Scientist: The target is a hemerythrin-like domain-containing protein from Actinomycetes.

Target sequence: MKDQQSRAAVETRLVHDLHRTVTKLLADAATRPMASAAALAEVRDFLVSQLPCHHESEDALIWPLITAKEPEIAGRFADLSGEHVRLETALQALATAPVADSDRTALAKAAAAVRDLVHTHLEHEEAVLFPALRDHVTEQEWLDVAEKVIAGMPDVEMHLAVEFLEQVGTPQEADIILAAMPAPVRDELREQARATLNRLGEGASV

Starting binder: DALFIALFKLFFRIVFRIRRRKQRREEEREDDDEDDEEDDDDDDSSDDADDAYIDYLERMIAFVADLLVIYVRIRNDDDDDR

The two are predicted to dock like this:
């Protein structure tokens, strides 16, 4: 039973790993004077669109699905939704922080706050959510939810979503989502994303 | 750019619709696979409808994918000047 890999858990982990990776990337890059202001703005815009949409999908689609199967979990999901509200405040500060070459103190502070809040929030959430996804959500129920989630996907800096999905997933995991994408399109998006990463100074380490 | 984004979002809506319909078809076949295979041979109308719809969706996604490729190639030609 628990040897079966839950698609819901795998796909949710991929999104969570993507958020961990990108929030850390922005927080680190915001402290580098040589990081491009435009590239920092791209990553910021990606996060401020992606994270609220992800939290809305959880609050509106995923929490109710599980709560219908396990009503006792509702209080734990309410606590997690409270963490979403706190993260929204940090995201607003990130969205409005100047990305000027001369002073990035507000940006670096806001990015670090988002990184830390996302890290702590995902630790709390995954302890509750992953067992519940495995125990209560069938493959068909998950695919119904996932279709609704993708229909509302953000349209901001989508090349970053493709690139980071490829970074955080195994080839098999990334192909669950990306295998149907034509190679010329996938290559173009990867090139765009890697250009942004180069302008942040990524790829110089390790 | 607005056109590319719209096509890109449509592409993924179709991909995820195909994923969902193939899973539903597979689960229906597993239920029938037990001992109901000879339930009736012309009762594949539900399976035929699913197969036809999935086939339609796969044709749609191929068309949208071709449009995405054309868009990328036209943009790259404009950037090349040559």
């Amino acid at each position: 039973m628990k040897d079966q890999q839950s698609r819901a858990a795998v796909e949710t982990r991929l999104v969570h790993d993507l958020h961990r990776t990108v929030t850390k990337l922005l927080a680190d890059a915001a402290t580098r004077p040589m990081a491009s202001a435009a590239a920092l703005a791209e990553v910021r815009d990606f996060l401020v669109s992606q994270l609220p949409c992800h939290h809305e999908s959880e609050d509106a689609l995923i929490w109710p699905l599980i709560t219908a199967k396990e009503p006792e979990i509702a209080g734990r999901f309410a606590d997690l939704s409270g963490e979403h509200v706190r993260l929204e405040t940090a995201l607003q500060a990130l969205a409005t922080a100047p990305v000027a070459d001369s002073d990035r103190t507000a940006l670096a502070k806001a990015a670090a706050a988002v990184r830390d809040l996302v890290h702590t929030h995902l630790e709390h959430e995954e302890a509750v959510l992953f067992p519940a996804l495995r125990d209560h959500v069938t493959e068909q129920e998950w695919l119904d939810v996932a279709e609704k989630v993708i229909a509302g996907m953000p349209d901001v800096e989508m090349h970053l979503a493709v690139e980071f999905l490829e970074q955080v997933g195994t080839p098999q995991e990334a192909d669950i989502i990306l295998a149907a994408m034509p190679a010329p399109v996938r290559d173009e998006l990867r090139e765009q994303a890697r250009a942004t990463l180069n302008r942040l100074g990524e790829g110089a380490s390790v | 750019d607005a056109l590319f984004i719209a096509l890109f979002k449509l592409f993924f809506r179709i991909v995820f619709r195909i994923r969902r319909r193939k899973q539903r078809r597979e689960e229906e076949r597993e239920d029938d696979d037990e001992d109901d295979e000879e339930d009736d041979d012309d009762d594949d109308s539900s399976d035929d409808a699913d197969d036809a719809y999935i086939d339609y969706l796969e044709r749609m996604i191929a068309f949208v994918a071709d449009l995405l490729v054309i868009y990328v190639r036209i943009r790259n030609d404009d950037d090349d000047d040559r």

Colleague: Every structure and outcome here is a prediction, with no measurement behind it.

Scientist: Take methionine, histidine and leucine in place of the binder's Arg13, Phe16 and Val72. On the target, Arg13 touches Ala151; Phe16 covers Ala146, Glu147, Ile150 and Ile177; Val72 meets Val185 and Glu188. Would binding be unaffected?

Colleague: No, predicted binding drops sharply, and no reliable pose emerges. Polar histidine may suit that largely greasy patch poorly, but the swaps can't be separated.

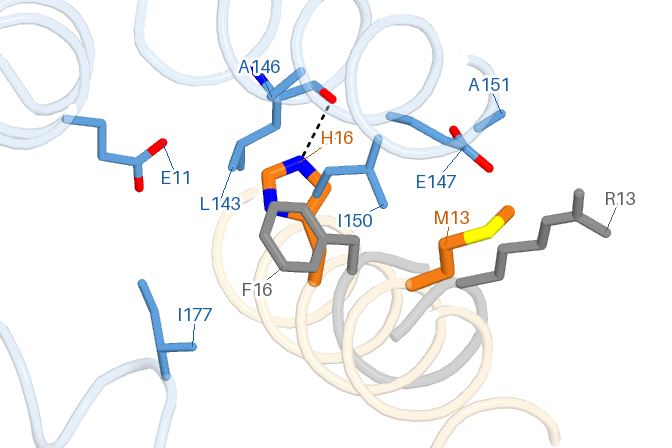
Histidine for Phe16 and methionine for Arg13 near the target's Ala146, Ile150 and Ala151, with old side chains gray, new ones orange and target residues blue. Dashes in these pictures mark polar contacts in a single prediction; only those that persist from model to model count as bonds in the text.

Scientist: Are methionine in place of Phe12 and glycine in place of Arg20 harmful or helpful? Phe12 contacts the target's Met153, Ile177, Leu178 and Met181; Arg20 forms salt bridges with Asp144 and Glu147.

Colleague: Helpful, by prediction, so this becomes the template for further swaps. Met12 keeps only Met153, and Gly20 grazes Gln140 and Leu143. These thinner contacts don't explain the gain; perhaps less bulk lets the helix settle.

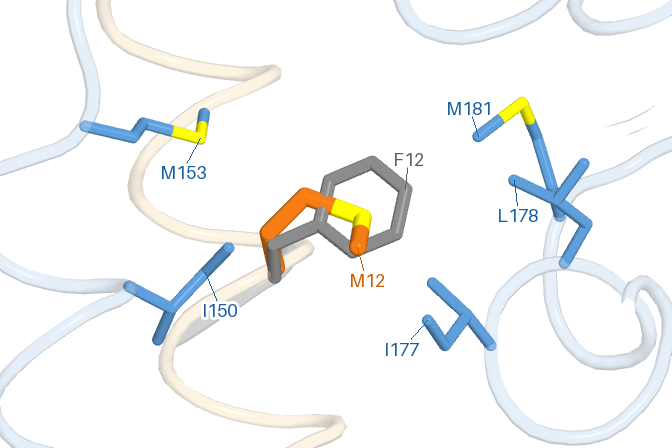
Methionine for Phe12, near the target's Met153, Ile177 and Met181.

Scientist: Would histidine, leucine and lysine in place of Phe8, Phe16 and Leu68 change binding? Phe8 sits among the target's Met153, Met158, Met181 and Leu189, Phe16 on its patch, and Leu68 just reaches Val185.

Colleague: Yes, it's modelled as far weaker, with no trustworthy placement. Putting polar groups against hydrophobic surface could be the cost.

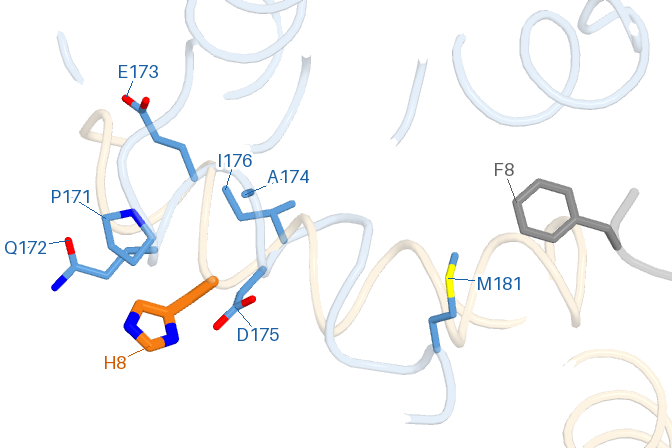
Histidine for Phe8, overlaid on the earlier pose, with the target's Ile176 and Met181.

Scientist: Would tyrosines in place of Phe11 and Arg19, with glutamine in place of Arg75, destabilise the complex? Phe11 rests on the target's Ala180, Met181 and Pro182, Arg19 pairs with Glu11 near Arg7, and Arg75 skims Gln192.

Colleague: Yes, severely, the predictions say, and the pose is uncertain. Removing Arg19's charge pairing is one possible cause.

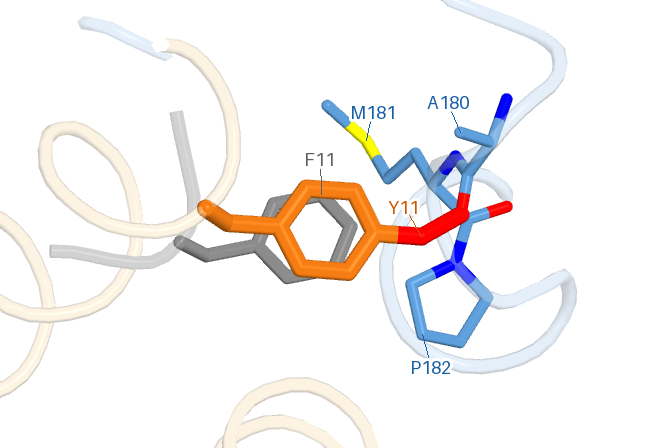
Tyrosine for Phe11, beside the target's Ala180, Met181 and Pro182.

Scientist: Are leucine, alanine and asparagine in place of Arg17, Arg19 and Gln23 worth it? The arginines pair with the target's Glu147 and Glu11, respectively, and Gln23 touches Glu139 and Leu143.

Colleague: Probably not; predicted binding falls steeply. Asn23 hydrogen-bonds to Gln140, but both original salt bridges go, and the binder's Phe8 and Met12 leave Met153, suggesting a wider shift.

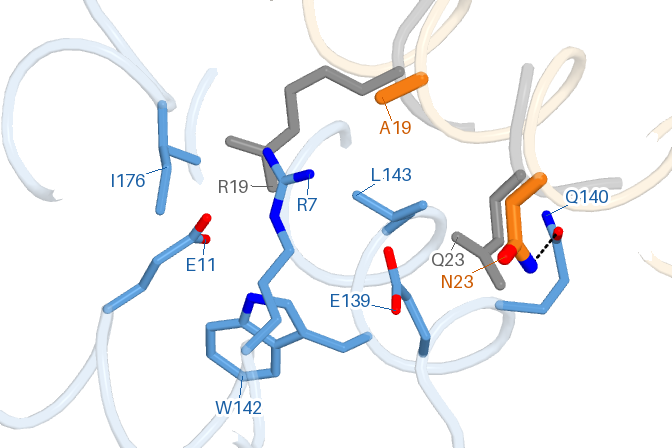
Alanine for Arg19 and asparagine for Gln23, near the target's Glu11 and Gln140.

Scientist: Good or bad: leucine and glutamine in place of those same salt-bridging Arg17 and Arg19?

Colleague: Bad, as computed, though less drastically. Gln19 hydrogen-bonds to the target's Arg7, which apparently can't make up for the lost charge pairs.

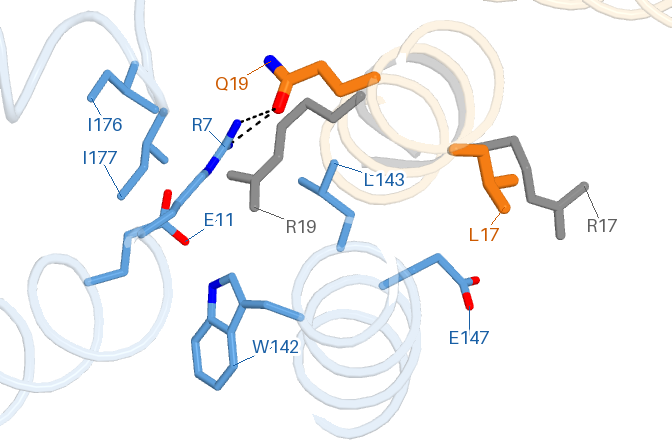
Glutamine for Arg19 and leucine for Arg17, near the target's Arg7, Glu11 and Glu147.

Scientist: Repeat that pair, adding threonine in place of Gln23, which touches Glu139 and Leu143. Is binding unchanged from the template?

Colleague: No, it's expected to drop. Thr23 retains only Glu139, and the missing salt bridges remain a plausible cause.

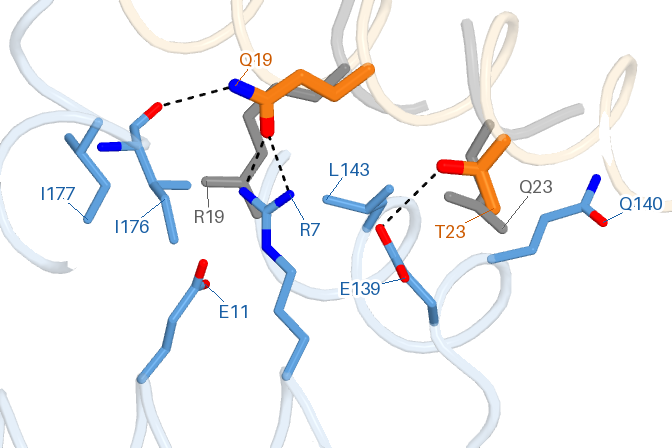
Glutamine for Arg19 and threonine for Gln23, near the target's Arg7 and Glu139.

Scientist: Do glutamine, histidine and asparagine in place of Ile5, Arg13 and Gln23 harm or help? Ile5 meets the target's Asp155 and Met158, Arg13 meets Ala151, and Gln23 meets Glu139 and Leu143.

Colleague: They're predicted to help, and all three join the template. Gln5 keeps both neighbours, His13 hydrogen-bonds to Glu147, and Asn23 to Gln140. The binder's Phe8 trades Met153 for Val162 and Val185. Short polar side chains seem to suit this acidic surface, though no swap earns sole credit.

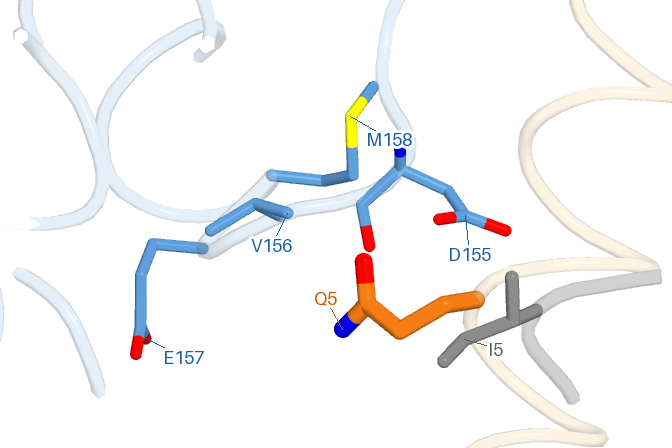
Glutamine for Ile5, beside the target's Asp155 and Met158.

Scientist: Would phenylalanines in place of Met12 and Arg19, plus arginine in place of Asn76, make a difference? Met12 now touches the target's Ile177, Arg19 pairs with Glu11, and Asn76 brushes Glu188.

Colleague: Yes, modelled binding is much weaker. Phe12 adds Leu178 and Met181, and Arg76 bridges to Glu188 and Glu191, but Phe19 makes only glancing contact. Losing Glu11 may outweigh those additions.

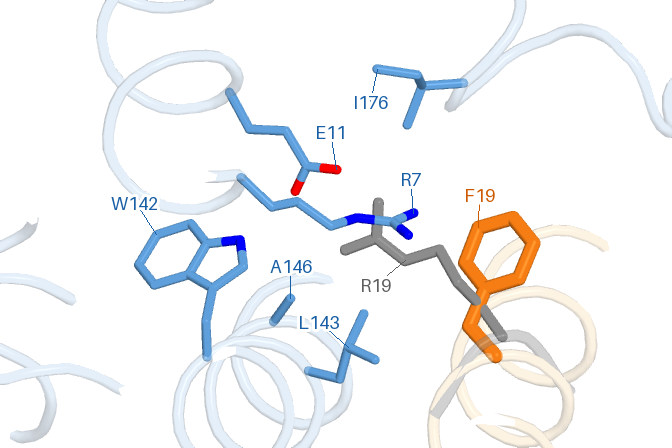
Phenylalanine for Arg19, near the target's Arg7, Glu11 and Leu143.

Scientist: Would valine in place of Phe8 and phenylalanine in place of Arg19 be destabilising? Phe8 fills the target's pocket of Met158, Val162, Met181, Val185 and Leu189; Arg19 holds Glu11.

Colleague: Yes, greatly, in the prediction. Val8 reaches only Met158 and Leu189, while Phe19 lies against Arg7 and Ile176 with no salt bridge. Either loss could matter.

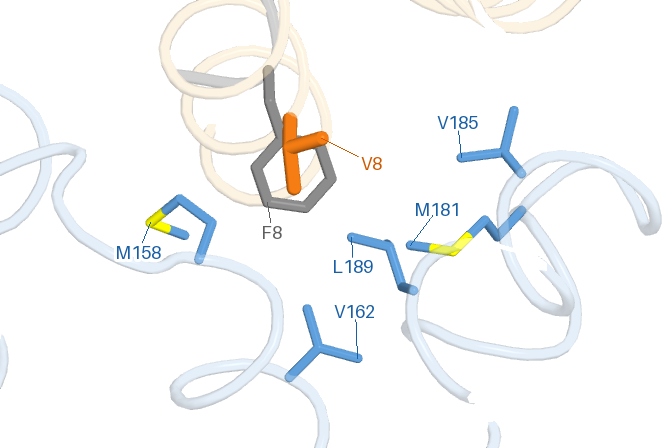
Valine for Phe8, among the target's Met158, Met181 and Leu189.

Scientist: Is it worth putting lysine, leucine and serine in place of Gln5, Phe16 and Glu27? On the target, Gln5 touches Asp155 and Met158; Phe16 covers Ala146, Glu147 and Ile150; Glu27 skirts Glu139 and Gln140.

Colleague: Probably not; a large loss is predicted. Lys5 keeps its neighbours, Leu16 loses Glu147, and Ser27 has no lasting partner. The binder's Phe8 also sheds pocket contacts, so the helix may sit less snugly.

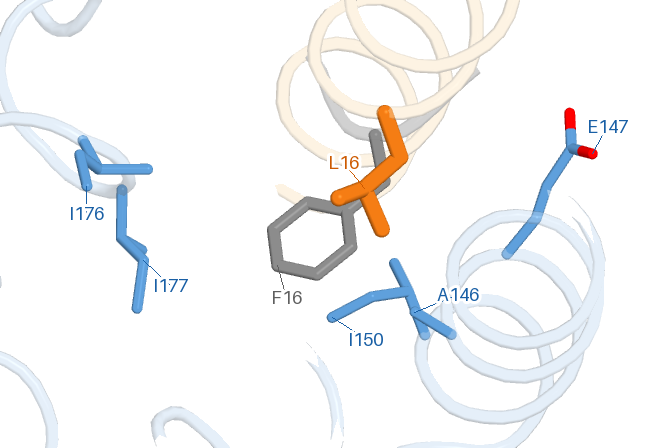
Leucine for Phe16, near the target's Ala146, Glu147 and Ile150.

Scientist: Good or bad: tryptophan in place of Phe16 on that patch, with phenylalanines in place of Val69 and Val72? Val69 meets the target's Pro182 and Pro184; Val72 meets Val185 and Glu188.

Colleague: Very bad, computationally. Trp16 adds Ile177 and Phe72 adds Leu189, but Phe69 and the binder's Phe11 both lose Pro182. The bigger rings may crowd the interface.

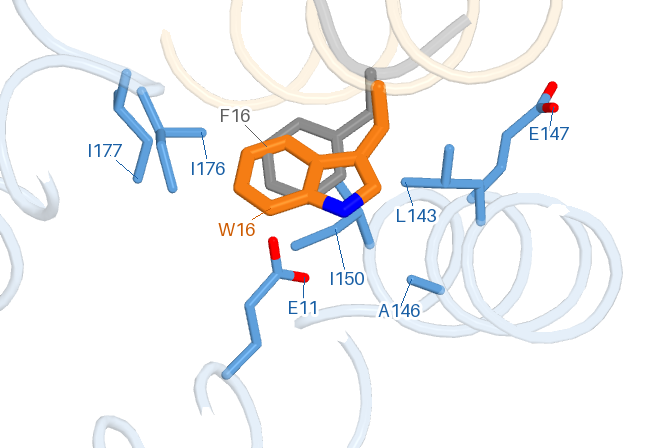
Tryptophan for Phe16, near the target's Ile150 and Ile177.

Scientist: Would valine in place of the pocket-filling Phe8, and leucine in place of Arg17, Glu147's partner, leave binding unaffected?

Colleague: Yes, essentially, as predicted; the template stays. Val8 again reaches just Met158 and Leu189, and Leu17 touches Glu147 without a salt bridge. That tolerance suggests losing Arg19 drove the earlier declines involving these swaps.

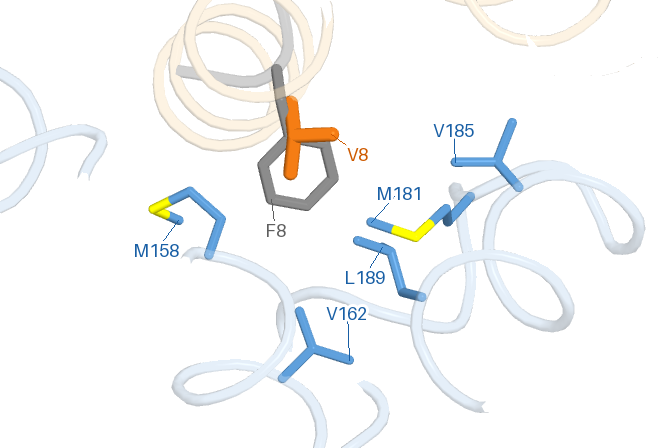
Valine for Phe8, near the target's Met158, Val162 and Leu189.

Scientist: Are asparagine in place of Phe11 and tyrosine in place of Phe16 harmful or helpful? Phe11 covers the target's Ala180, Met181 and Pro182, and Phe16 the Ile150 patch.

Colleague: Harmful, the predictions indicate. Asn11 keeps only Met181. Tyr16 hydrogen-bonds to the target's Glu11, possibly displacing the binder's Arg19, whose salt bridge disappears.

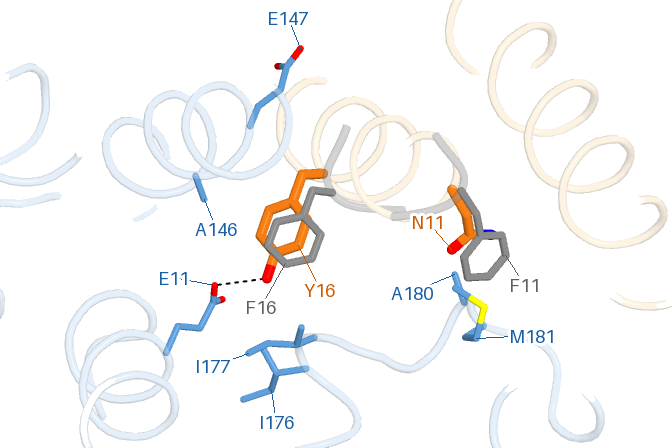
Tyrosine for Phe16 and asparagine for Phe11, near the target's Glu11 and Met181.

Scientist: Would leucine in place of Arg19, Glu11's partner, and isoleucine in place of Val69, against Pro182 and Pro184, alter binding?

Colleague: Yes, it's computed to be far weaker. Leu19 scarcely reaches the target's Arg7 and Leu143, and Ile69 loses Pro184. The missing charge again looks costly.

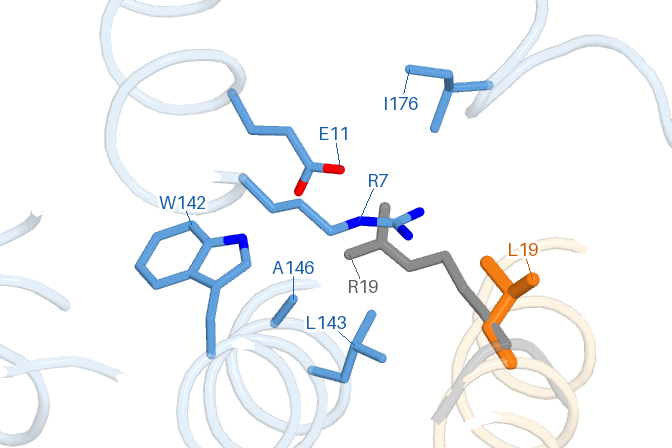
Leucine for Arg19, near the target's Arg7, Glu11 and Leu143.

Scientist: Which design comes out best?

Colleague: The template from step eight, carrying Gln5, Met12, His13, Gly20 and Asn23. It has a confidently modelled interface and is predicted to bind far better than the start.

Final binder: DALFQALFKLFMHIVFRIRGRKNRREEEREDDDEDDEEDDDDDDSSDDADDAYIDYLERMIAFVADLLVIYVRIRNDDDDDR

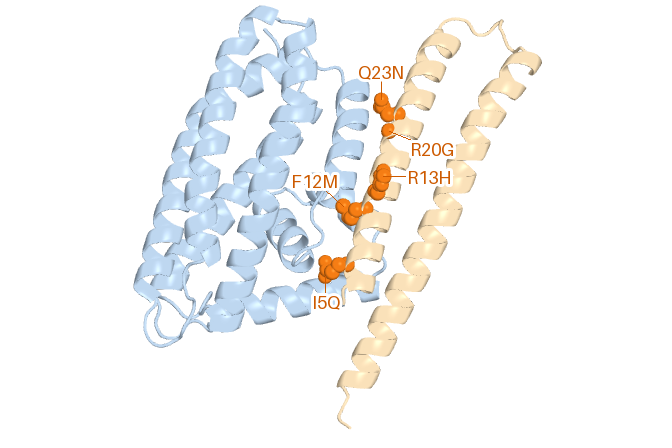
The final complex, with target pale blue, binder pale orange and changed side chains as orange spheres.

Scientist: So what does this target want?

Colleague: The predictions favor a hydrophobic stripe on the binder's first helix: Phe8 in the target's Met158 pocket, where valine may suffice, Phe11 against Pro182, Met12 against Ile177 and Phe16 against Ile150. Around it, they favor Arg19 paired with Glu11, a small residue at 20, and polar Gln5, His13 and Asn23, the latter two hydrogen-bonding to Glu147 and Gln140. Arg17's salt bridge seems dispensable. On the second helix, compact valines at 69 and 72 suit the target's Pro182 and Val185.

They argue against replacing Arg19 or Phe16, making position 11 more polar, or enlarging those valines. Every such variant fared worse, though always alongside other swaps.